A Nanobody on a Greasy, Strand-Rich Surface of a DUF4180 Protein

The surface covered by this binder is mostly greasy. It is built from neighbouring strands and the tail end of the target's chain, where aliphatic side chains lie beside backbone groups that can still form hydrogen bonds. The target is a DUF4180 domain-containing protein from Providencia, and the binder is a nanobody, a single antibody domain that reaches its target mainly through three loops, CDR1, CDR2 and CDR3. Structures and binding outcomes alike were computed with a structure prediction model, not measured, so whether any of these designs really binds is unknown.

Target sequence: MNYQIVTINESPTLIFQNLPTQINDLLNLVMDASLTEGIKTIALPVDELAPAFFTLSSGYAGELLQKLTNYAIHTLIIGDIEHVKKQSKPFNDFVLEANKGHSINFINML

Starting nanobody sequence: QVKLEESGGGLVQAGRSLRLSCAASEHFSNILAMGWFRQAPGKERESVAVIRFYSDSTSYADSVKGRFTISRDNAKKTLYLQMNSLKPEDTAVYYCAAQSLSNINAESWGQGTQVTVSS

Structure prediction before any mutation:
């Protein structure tokens, strides 16, 4: 099982686990689950995302998150966000800018 | 806000074991993650063991791997920390923490329980 349904802040949410590393496989997993369950809010654990996600110059994060937003999916990235932000200034700036909006939010998890 | 109450701390000789308990006021189906943290005198609070309820995945500090085990009892709404092969450096106040799905941006903390390991 790659996801469970939970209610986060009163919103039904697909919380994923055992994420594939290839971006198209991840997109297919998320889109199939969203369509099957009729749920447009997802949560992705930060420690399961491919390393390329955290290197902005790879283009991985940009492509993934833009496609999810284009499908009207609200994406939560959950985990030790403070550690992730400290890895690079560009990624720290990316997190801060994303959290100003409504499409992609980085949320600290224990 | 979930209320947490730790118990099971005390004075114990090195090499012995203790089990800490944390009773929660909410059913675990409303909790994203729970964990044990500790603070020794003059040091910052550090993560000891965390369990994420959506996956049952666990994380441990390197200093406790192989000696400590986090577990839970859903019916009793209780989180446990089994602490084996205790060392004097494990001496600290141990805190339980929880993150509710109803307010994911906030953490709840217990009052702490003292663990003292003597030589």
């Amino acid at each position: 099982m790659n996801y469970q349904i939970v209610t986060i802040n009163e919103s039904p949410t697909l919380i994923f686990q055992n994420l594939p590393t290839q971006i198209n496989d991840l997109l297919n997993l998320v889109m199939d689950a969203s369509l099957t369950e009729g749920i447009k809010t997802i949560a992705l654990p930060v420690d399961e995302l491919a390393p390329a996600f955290f290197t902005l110059s790879s283009g991985y994060a940009g492509e993934l998150l833009q496609k999810l937003t284009n499908y009207a999916i609200h994406t939560l990235i959950i985990g030790d966000i403070e550690h992730v932000k400290k890895q690079s200034k560009p990624f720290n700036d990316f997190v801060l800018e994303a959290n100003k909006g409504h499409s992609i939010n980085f949320i600290n998890m224990l | 806000q979930v209320k947490l109450e730790e118990s099971g701390g005390g004075l114990v000789q090195a090499g012995r074991s203790l089990r800490l308990s944390c009773a929660a006021s909410e059913h675990f189906s409303n909790i994203l993650a729970m964990g044990w943290f500790r603070q020794a005198p003059g040091k910052e609070r550090e993560s000891v063991a965390v369990i994420r309820f959506y996956s049952d995945s666990t994380s441990y500090a390197d200093s406790v791997k192989g000696r400590f085990t986090i577990s839970r009892d859903n019916a009793k709404k209780t989180l446990y920390l089994q602490m084996n092969s205790l060392k004097p450096e494990d001496t600290a106040v141990y805190y339980c923490a929880a993150q509710s799905l109803s307010n994911i941006n906030a953490e709840s903390w217990g009052q702490g329980t003292q663990v003292t390991v003597s030589s």

Residues are numbered sequentially along each chain, not by an antibody scheme.

In the starting design, CDR3 did much of the work. Binder Leu101 packed on target Val6 and Ile8 and paired backbone to backbone with target Asn9. Binder Ile104 packed on target Ile8 and Ile107, and its backbone also hydrogen-bonded to Asn9. The side chain of binder Gln99 hydrogen-bonded to the backbone of target Asn108 and Leu110, while binder Glu107 packed on Leu110. From CDR2, Arg52 packed on target Met109 and its side chain hydrogen-bonded to the backbone of Leu110; Val50 packed on Leu110; and Tyr54 packed on Ile15, Pro45 and Met109, with a backbone hydrogen bond to Gln4. Leu32 of CDR1 lay against Met109, and framework Phe37 against Leu110.

Each design below was one or two substitutions made in the template, meaning the best design so far, and was compared with it.

As a variant of the template, p.Ala98Asp + p.Ser102Asp was predicted to be a far weaker binder of the target, and the template was kept. Both positions lie in CDR3, where Ala98 had made only slight contact with target Leu110 and Ser102 with target Asn9. The model could not place the new design with confidence, so there were no new contacts to compare. Two added negative charges probably sat poorly beside a largely greasy surface, though the pair does not show which mattered more.

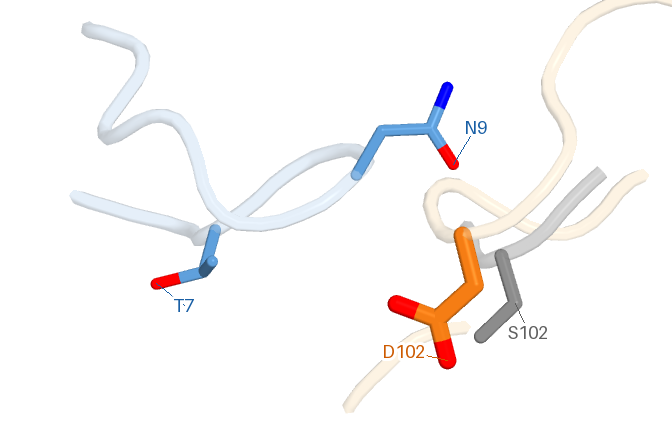
Close-up of p.Ser102Asp near target Thr7 and Asn9, with the old side chain in gray, the new one in orange and the target's residues in blue. Throughout, dashed lines are the polar contacts of just the one model drawn; the discussion ignores those that don't recur across predictions.

For p.Leu101Tyr + p.Glu107Gln, predicted affinity was clearly improved over the template, and this design became the new template. Tyr101 kept the packing on target Val6 and Ile8, kept the backbone pairing with Asn9, and added Ile15. Gln107 still packed on Leu110. Elsewhere, Arg52 lost its hydrogen bond to the backbone of Leu110, and Tyr54 its packing on Met109. The larger aromatic ring probably covered more of the greasy patch, but the two substitutions were not tested apart.

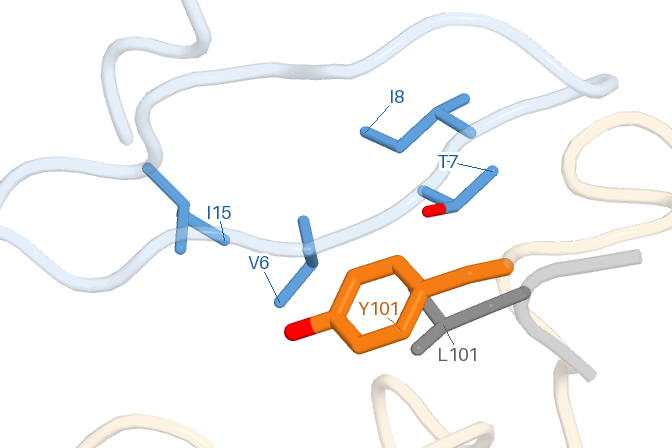
Close-up of p.Leu101Tyr with target Val6, Thr7, Ile8 and Ile15.

Under p.Leu32Ile + p.Asn105Gln, the predicted affinity of this binder moved clearly downward, and the template stayed. Ile32, in CDR1, still packed on target Met109. In CDR3, Asn105 had only grazed target Asn9 and Ile107, whereas Gln105 packed on Ile107. Meanwhile, Tyr101 lost its packing on Ile15. That loss may have contributed, but the contacts do not show which substitution was responsible.

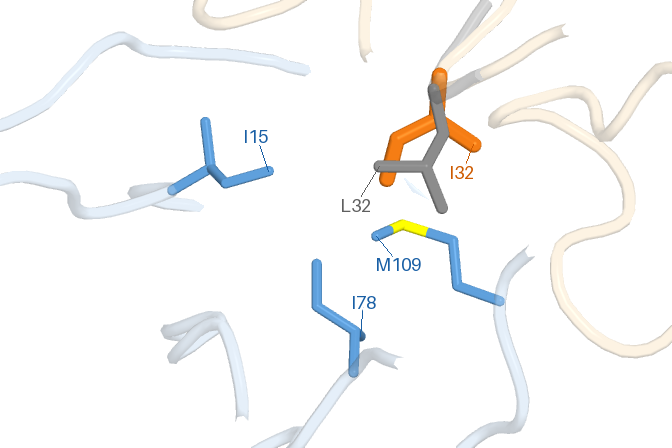
Close-up of p.Leu32Ile with target Ile15, Ile78 and Met109.

As a variant of the template, p.Tyr101Leu + p.Gln107Ala was predicted to be a far weaker binder, and it was not carried forward. Tyr101 had packed on target Val6, Ile8 and Ile15, and Gln107 on Leu110. Both side chains became smaller, and no reliable arrangement of the complex emerged. Lost bulk against these aliphatic residues is a reasonable explanation, with the share of each substitution unknown.

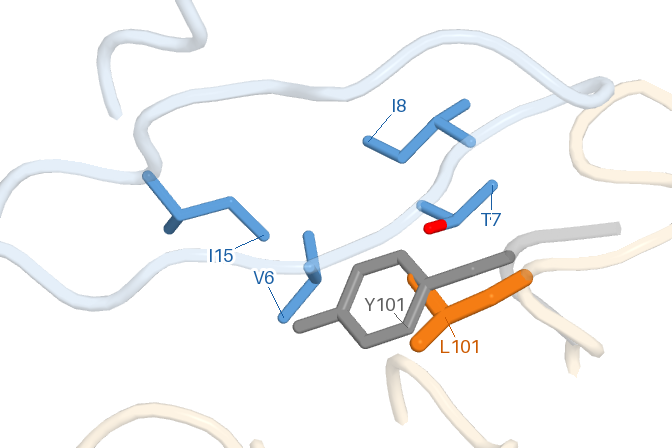
Close-up of p.Tyr101Leu with target Val6, Thr7, Ile8 and Ile15.

For p.Ala98Trp + p.Tyr101Trp, predicted affinity was greatly diminished versus the template, which remained in place. Ala98 had made only light contact with target Leu110, while Tyr101 was the residue spread over Val6, Ile8 and Ile15. The model gave no dependable position for either tryptophan. Both were larger than the residues they replaced, so crowding is possible, but at which position cannot be told.

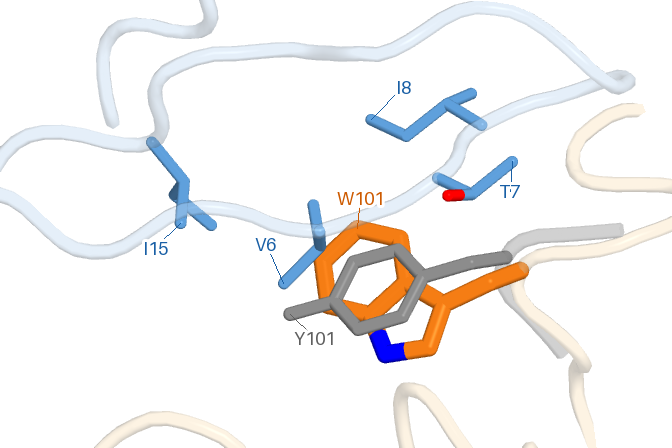
Close-up of p.Tyr101Trp with target Val6, Thr7, Ile8 and Ile15.

Under p.Gln99Glu, the predicted affinity of this binder moved far downward, and the template was unchanged. This was a single substitution, so the result belongs to position 99 alone. The side chain of Gln99 had hydrogen-bonded to the backbone of target Asn108 and Leu110 while packing on Leu110. Glutamate is nearly the same size but carries a negative charge, and the modelled complex became too uncertain to read. The charge, rather than the shape, is the likelier cause.

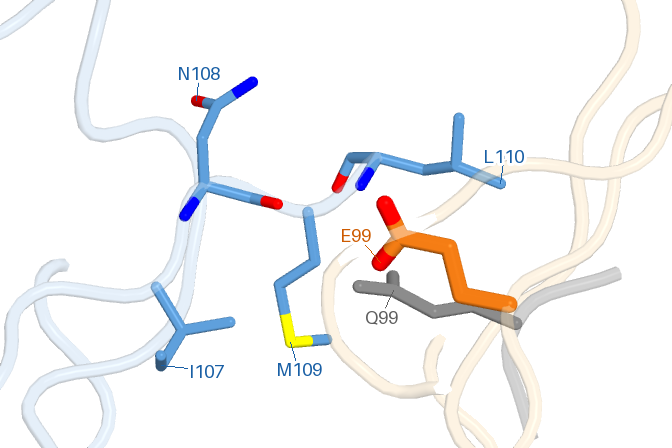
Close-up of p.Gln99Glu with target Ile107, Asn108, Met109 and Leu110.

As a variant of the template, p.Leu32Phe + p.Met34Ile was predicted to be a far weaker binder, so the template was retained. Both residues belong to CDR1. Leu32 had packed on target Met109, and Met34 had made slight contact with Leu110. All the side chains involved are greasy, so polarity does not explain the result. Without a trustworthy pose, a misfit of size or shape remains only a possibility.

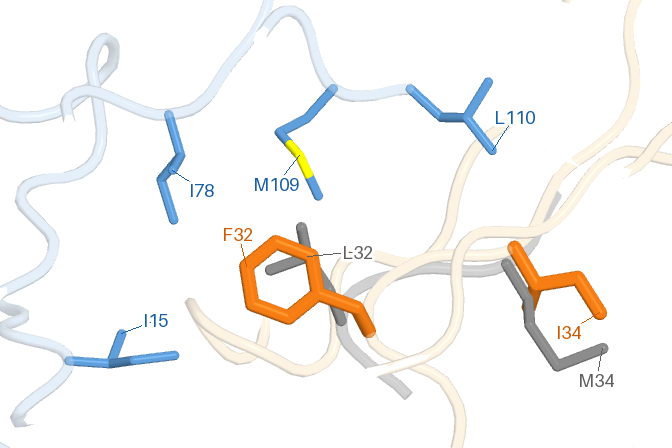
Close-up of p.Leu32Phe and p.Met34Ile with target Ile15, Ile78, Met109 and Leu110.

For p.Ser55Ala + p.Gln107Asn, predicted affinity was clearly improved over the template, and the design was carried forward. In CDR2, residue 55 made only marginal contact with target Gln17 both before and after. In CDR3, Asn107 kept the packing on Leu110 with a shorter side chain. The side chain of Arg52 regained its hydrogen bond to the backbone of Leu110, which may have helped, although the contacts do not say which substitution brought it back.

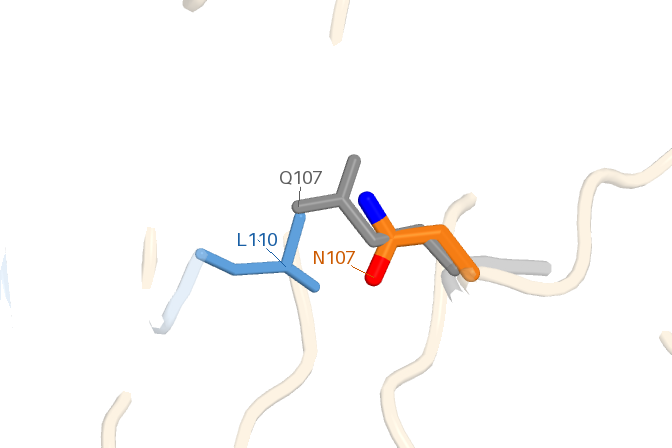
Close-up of p.Gln107Asn with target Leu110.

Under p.Asn105Phe + p.Asn107Gln, the predicted affinity of this binder moved far downward, and the template held. Asn105 had barely met target Asn9 and Ile107, while Asn107 had packed on Leu110. The new design had no confidently modelled interface. Phenylalanine is much bulkier than asparagine and may have been hard to accommodate at position 105, but the paired change leaves this unproven.

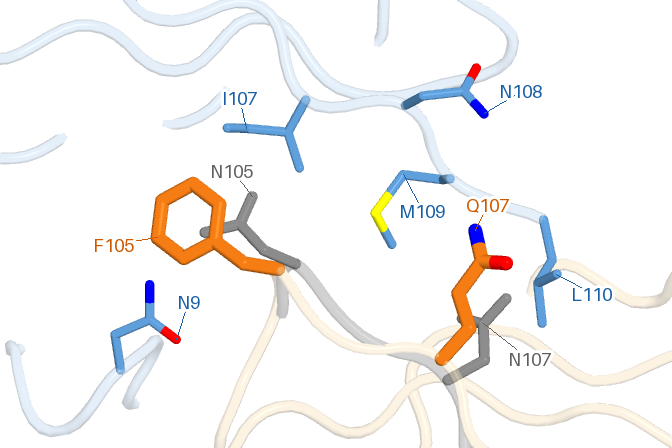
Close-up of p.Asn105Phe and p.Asn107Gln with target Asn9, Ile107, Asn108, Met109 and Leu110.

As a variant of the template, p.Tyr101Gln + p.Ile104Leu was predicted to be a far weaker binder, and the template stayed. Tyr101 had covered target Val6, Ile8 and Ile15, and Ile104 had packed on Ile8 and Ile107. The prediction did not settle on a credible interface. Glutamine is polar and lacks an aromatic ring, so it was probably a poor match for three aliphatic side chains; the effect of leucine at 104 cannot be separated.

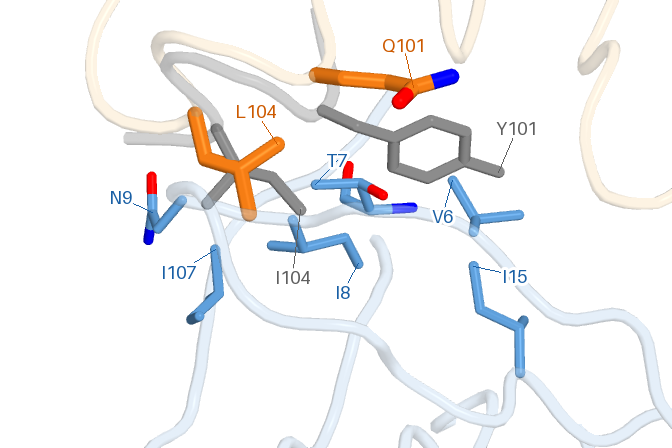
Close-up of p.Tyr101Gln and p.Ile104Leu with target Val6, Thr7, Ile8, Asn9, Ile15 and Ile107.

For p.Ala33Arg + p.Ser102Thr, predicted affinity was greatly diminished versus the template, which was kept. Ala33, in CDR1, had packed on target Leu110. Ser102, in CDR3, had lightly met Thr7 and Asn9. Neither replacement could be located with confidence. Arginine brings both length and positive charge to a small, greasy contact, which is a plausible cause, though threonine came with it.

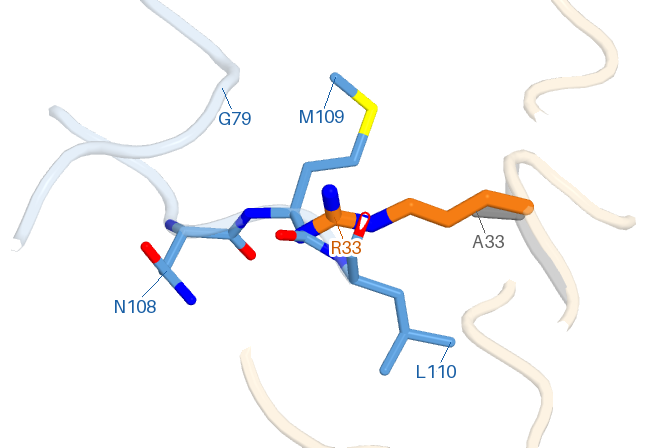
Close-up of p.Ala33Arg, with the variant laid onto the earlier design's pose, near target Gly79, Asn108, Met109 and Leu110.

Under p.Arg52Ile, the predicted affinity of this binder moved clearly upward, and the design became the template. Arg52 had packed on target Met109, with its side chain hydrogen-bonded to the backbone of Leu110. Ile52 kept the packing and gave up the hydrogen bond. Val50 also lost its packing on Leu110, and Tyr54 its packing on Pro45, while the backbone of Ile104 gained a hydrogen bond to Asn9. An uncharged, greasy side chain probably suited Met109 better than a charged one. As a single substitution, it can be credited with the gain.

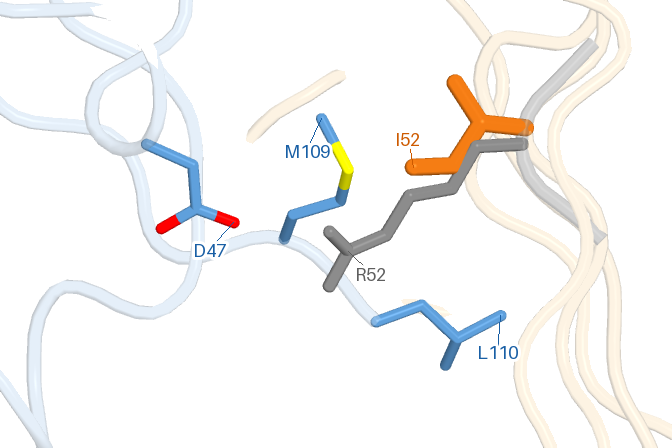
Close-up of p.Arg52Ile with target Asp47, Met109 and Leu110.

As a variant of the template, p.Ala98Lys + p.Asn107Gln was predicted to be an equally effective binder, and the template was left as it was. Lys98 made no more than the slight contact with target Leu110 that Ala98 had made, and Gln107 packed on Leu110 just as Asn107 had. With the listed contacts unchanged, little difference would be expected, though small opposing effects cannot be excluded.

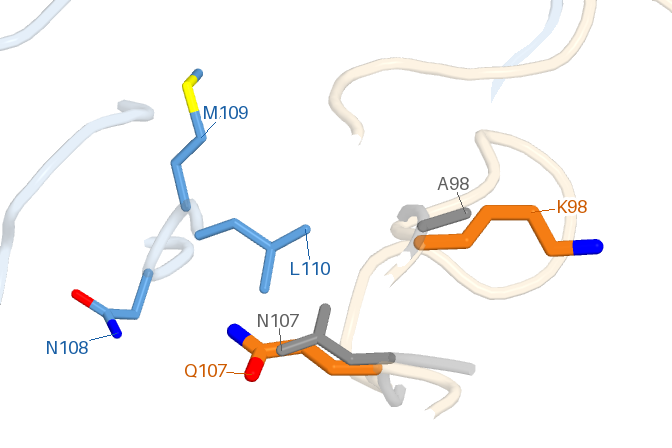
Close-up of p.Ala98Lys and p.Asn107Gln with target Asn108, Met109 and Leu110.

For p.Ala33Ile + p.Asn107Glu, predicted affinity was clearly improved over the template, and the pair was carried forward. Ala33 had packed on target Leu110 alone; Ile33 packed on both Met109 and Leu110. Glu107, the residue found there in the starting design, kept the packing on Leu110. The larger greasy side chain at position 33 probably helped by covering more of the target, but the contribution of Glu107 was not isolated.

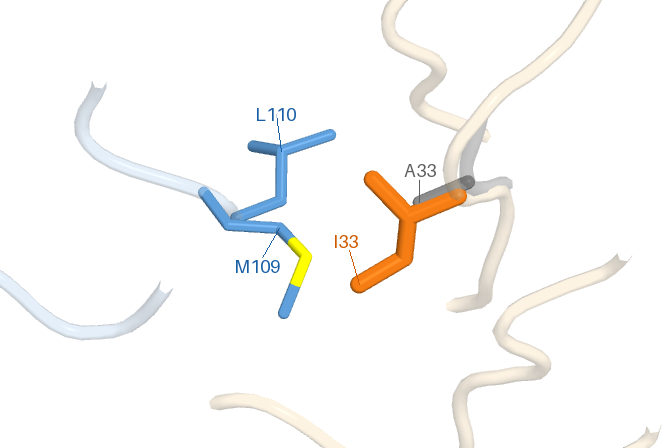
Close-up of p.Ala33Ile with target Met109 and Leu110.

Under p.Ile52Val + p.Ile104His, the predicted affinity of this binder moved far downward, and the template remained. Ile52 had packed on target Met109. Ile104 had packed on Ile8 and Ile107, with its backbone hydrogen-bonded to Asn9. The new interface could not be modelled reliably. Valine is a modest trim, whereas histidine puts a polar ring among aliphatic residues, so histidine is the likelier problem, though not a proven one.

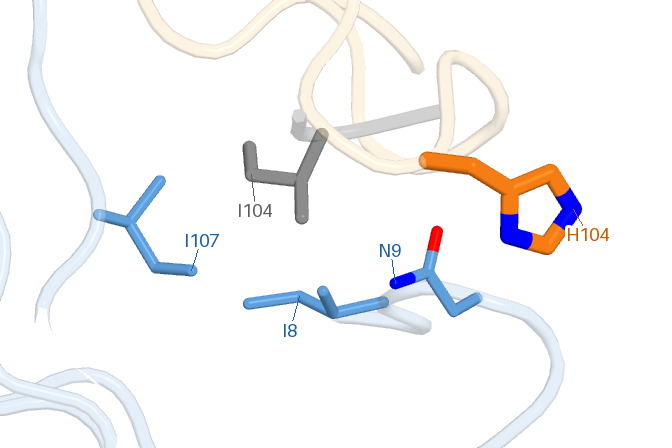
Close-up of p.Ile104His, with the variant laid onto the earlier design's pose, near target Ile8, Asn9 and Ile107.

As a variant of the template, p.Tyr101Val was predicted to be a far weaker binder, and the template was kept. Here the new contacts could be read. Val101 retained the backbone pairing with target Asn9 but lost the packing on Val6, Ile8 and Ile15, and Ile52 came away from Met109. There were gains too: Tyr54 packed on Val6, the backbone of binder Asn103 hydrogen-bonded to Asn9, and Glu107 hydrogen-bonded to Asn108. They evidently did not compensate. Valine was probably too small to replace the tyrosine's coverage.

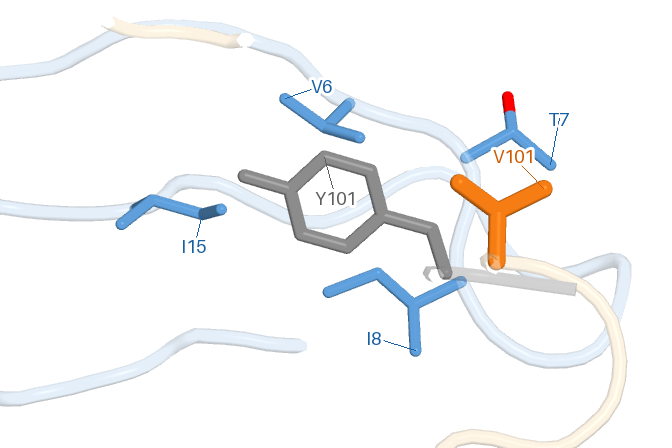
Close-up of p.Tyr101Val with target Val6, Thr7, Ile8 and Ile15.

For p.Ala55Ser + p.Tyr101Leu, predicted affinity was greatly diminished versus the template, which did not change. Both substitutions restored residues of the starting design. Position 55 had only brushed target Gln17, while Tyr101 had packed on Val6, Ile8 and Ile15. No firm pose was obtained. The smaller, non-aromatic side chain at 101 is the more likely cause, given how little residue 55 touched.

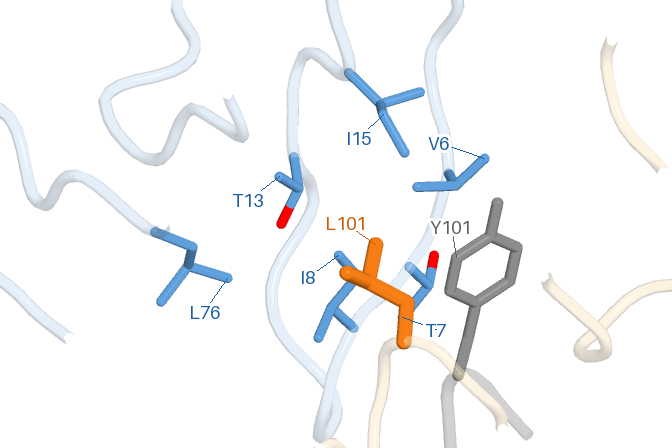
Close-up of p.Tyr101Leu, with the variant laid onto the earlier design's pose, near target Val6, Thr7, Ile8, Thr13, Ile15 and Leu76.

Under p.Ile52Trp + p.Gln99Ile, the predicted affinity of this binder moved far downward, and the template stayed. Ile52 had packed on target Met109. Gln99 had packed on Met109 and Leu110, with its side chain hydrogen-bonded to the backbone of Asn108 and Leu110. Isoleucine cannot form those side-chain hydrogen bonds, a likely cost, while the much larger tryptophan may have added another. The model's uncertainty about the complex prevents a finer reading.

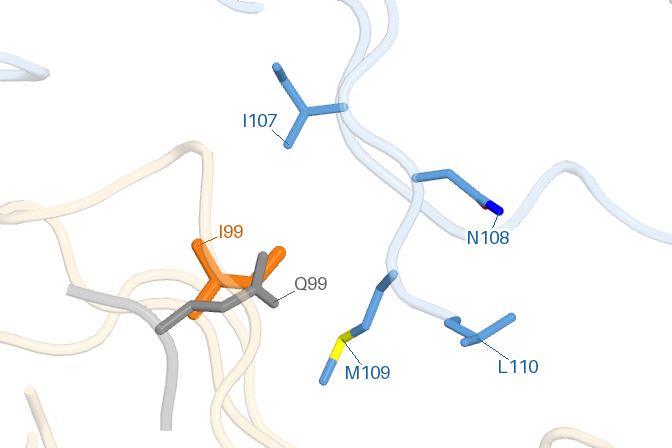
Close-up of p.Gln99Ile with target Ile107, Asn108, Met109 and Leu110.

As a variant of the template, p.Tyr54Gly + p.Tyr101Ile was predicted to be a far weaker binder, and the template was retained. Tyr54 had packed on target Ile15, with a backbone hydrogen bond to Gln4, and Tyr101 had covered Val6, Ile8 and Ile15. Both aromatic side chains disappeared, and the binding arrangement was left unresolved. Loss of aromatic bulk around Ile15 fits the result, without dividing it between the two positions.

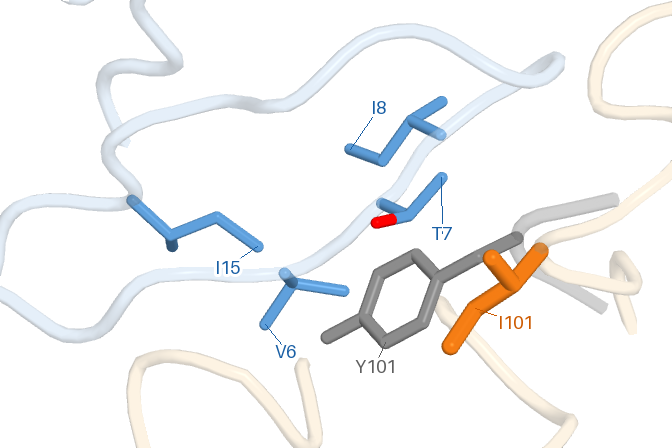
Close-up of p.Tyr101Ile with target Val6, Thr7, Ile8 and Ile15.

The best design overall was therefore the one carrying p.Ala33Ile + p.Arg52Ile + p.Ser55Ala + p.Leu101Tyr relative to the start. Position 107 had passed through glutamine and asparagine and returned to glutamate. Its predicted affinity was far better than that of the starting design, and its interface was modelled with confidence.

Final nanobody sequence: QVKLEESGGGLVQAGRSLRLSCAASEHFSNILIMGWFRQAPGKERESVAVIIFYADSTSYADSVKGRFTISRDNAKKTLYLQMNSLKPEDTAVYYCAAQSYSNINAESWGQGTQVTVSS

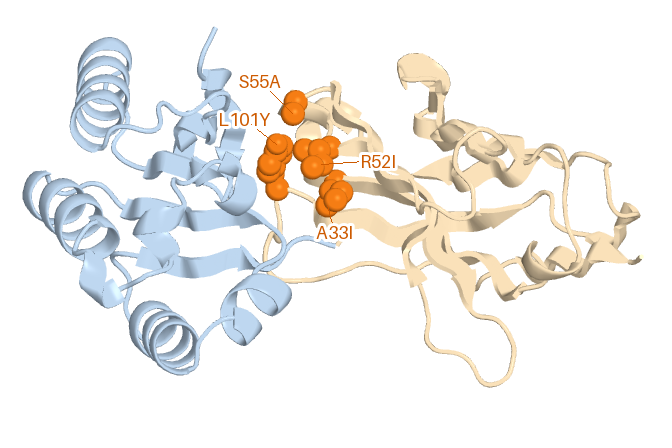
The whole final complex, with the target in pale blue, the binder in pale orange and the side chains that differ from the start as orange spheres.

What this target wants from a binder, as far as the predictions show, is greasy coverage combined with a few well-placed hydrogen bonds. The clearest position is 101 in CDR3, where the predictions favor tyrosine, packed on target Val6, Ile8 and Ile15. Valine alone was much worse even with the backbone pairing to Asn9 intact, and designs with leucine, isoleucine, glutamine or tryptophan there also fell far behind, though each of those carried a second change. At position 99, the predictions favor a neutral side chain that can hydrogen-bond to the backbone of Asn108 and Leu110: glutamine did this, glutamate alone was strongly disfavored, and isoleucine fared badly in a pair.

Against Met109 and Leu110, the predictions favor medium-sized aliphatic side chains. Isoleucine at 52 was better than arginine when tested alone, and isoleucine at 33 came with a gain in a pair. Valine or tryptophan at 52, and arginine at 33, appeared only in weaker pairs. Leucine at 32 and isoleucine at 104 are best kept, since every design that changed them was predicted to be weaker, always alongside another substitution.

Position 107 was more forgiving. Glutamate, glutamine and asparagine all packed on Leu110 in well-placed designs, so no strict preference can be claimed, and alanine was tried only alongside the loss of Tyr101. Position 98 accepted lysine in a pair with no predicted change, while aspartate and tryptophan there occurred only in much weaker pairs. The safest course is to avoid negative charge at 99, to avoid shrinking the side chain at 101, and to be wary of polar or charged groups where the binder meets the target's aliphatic residues.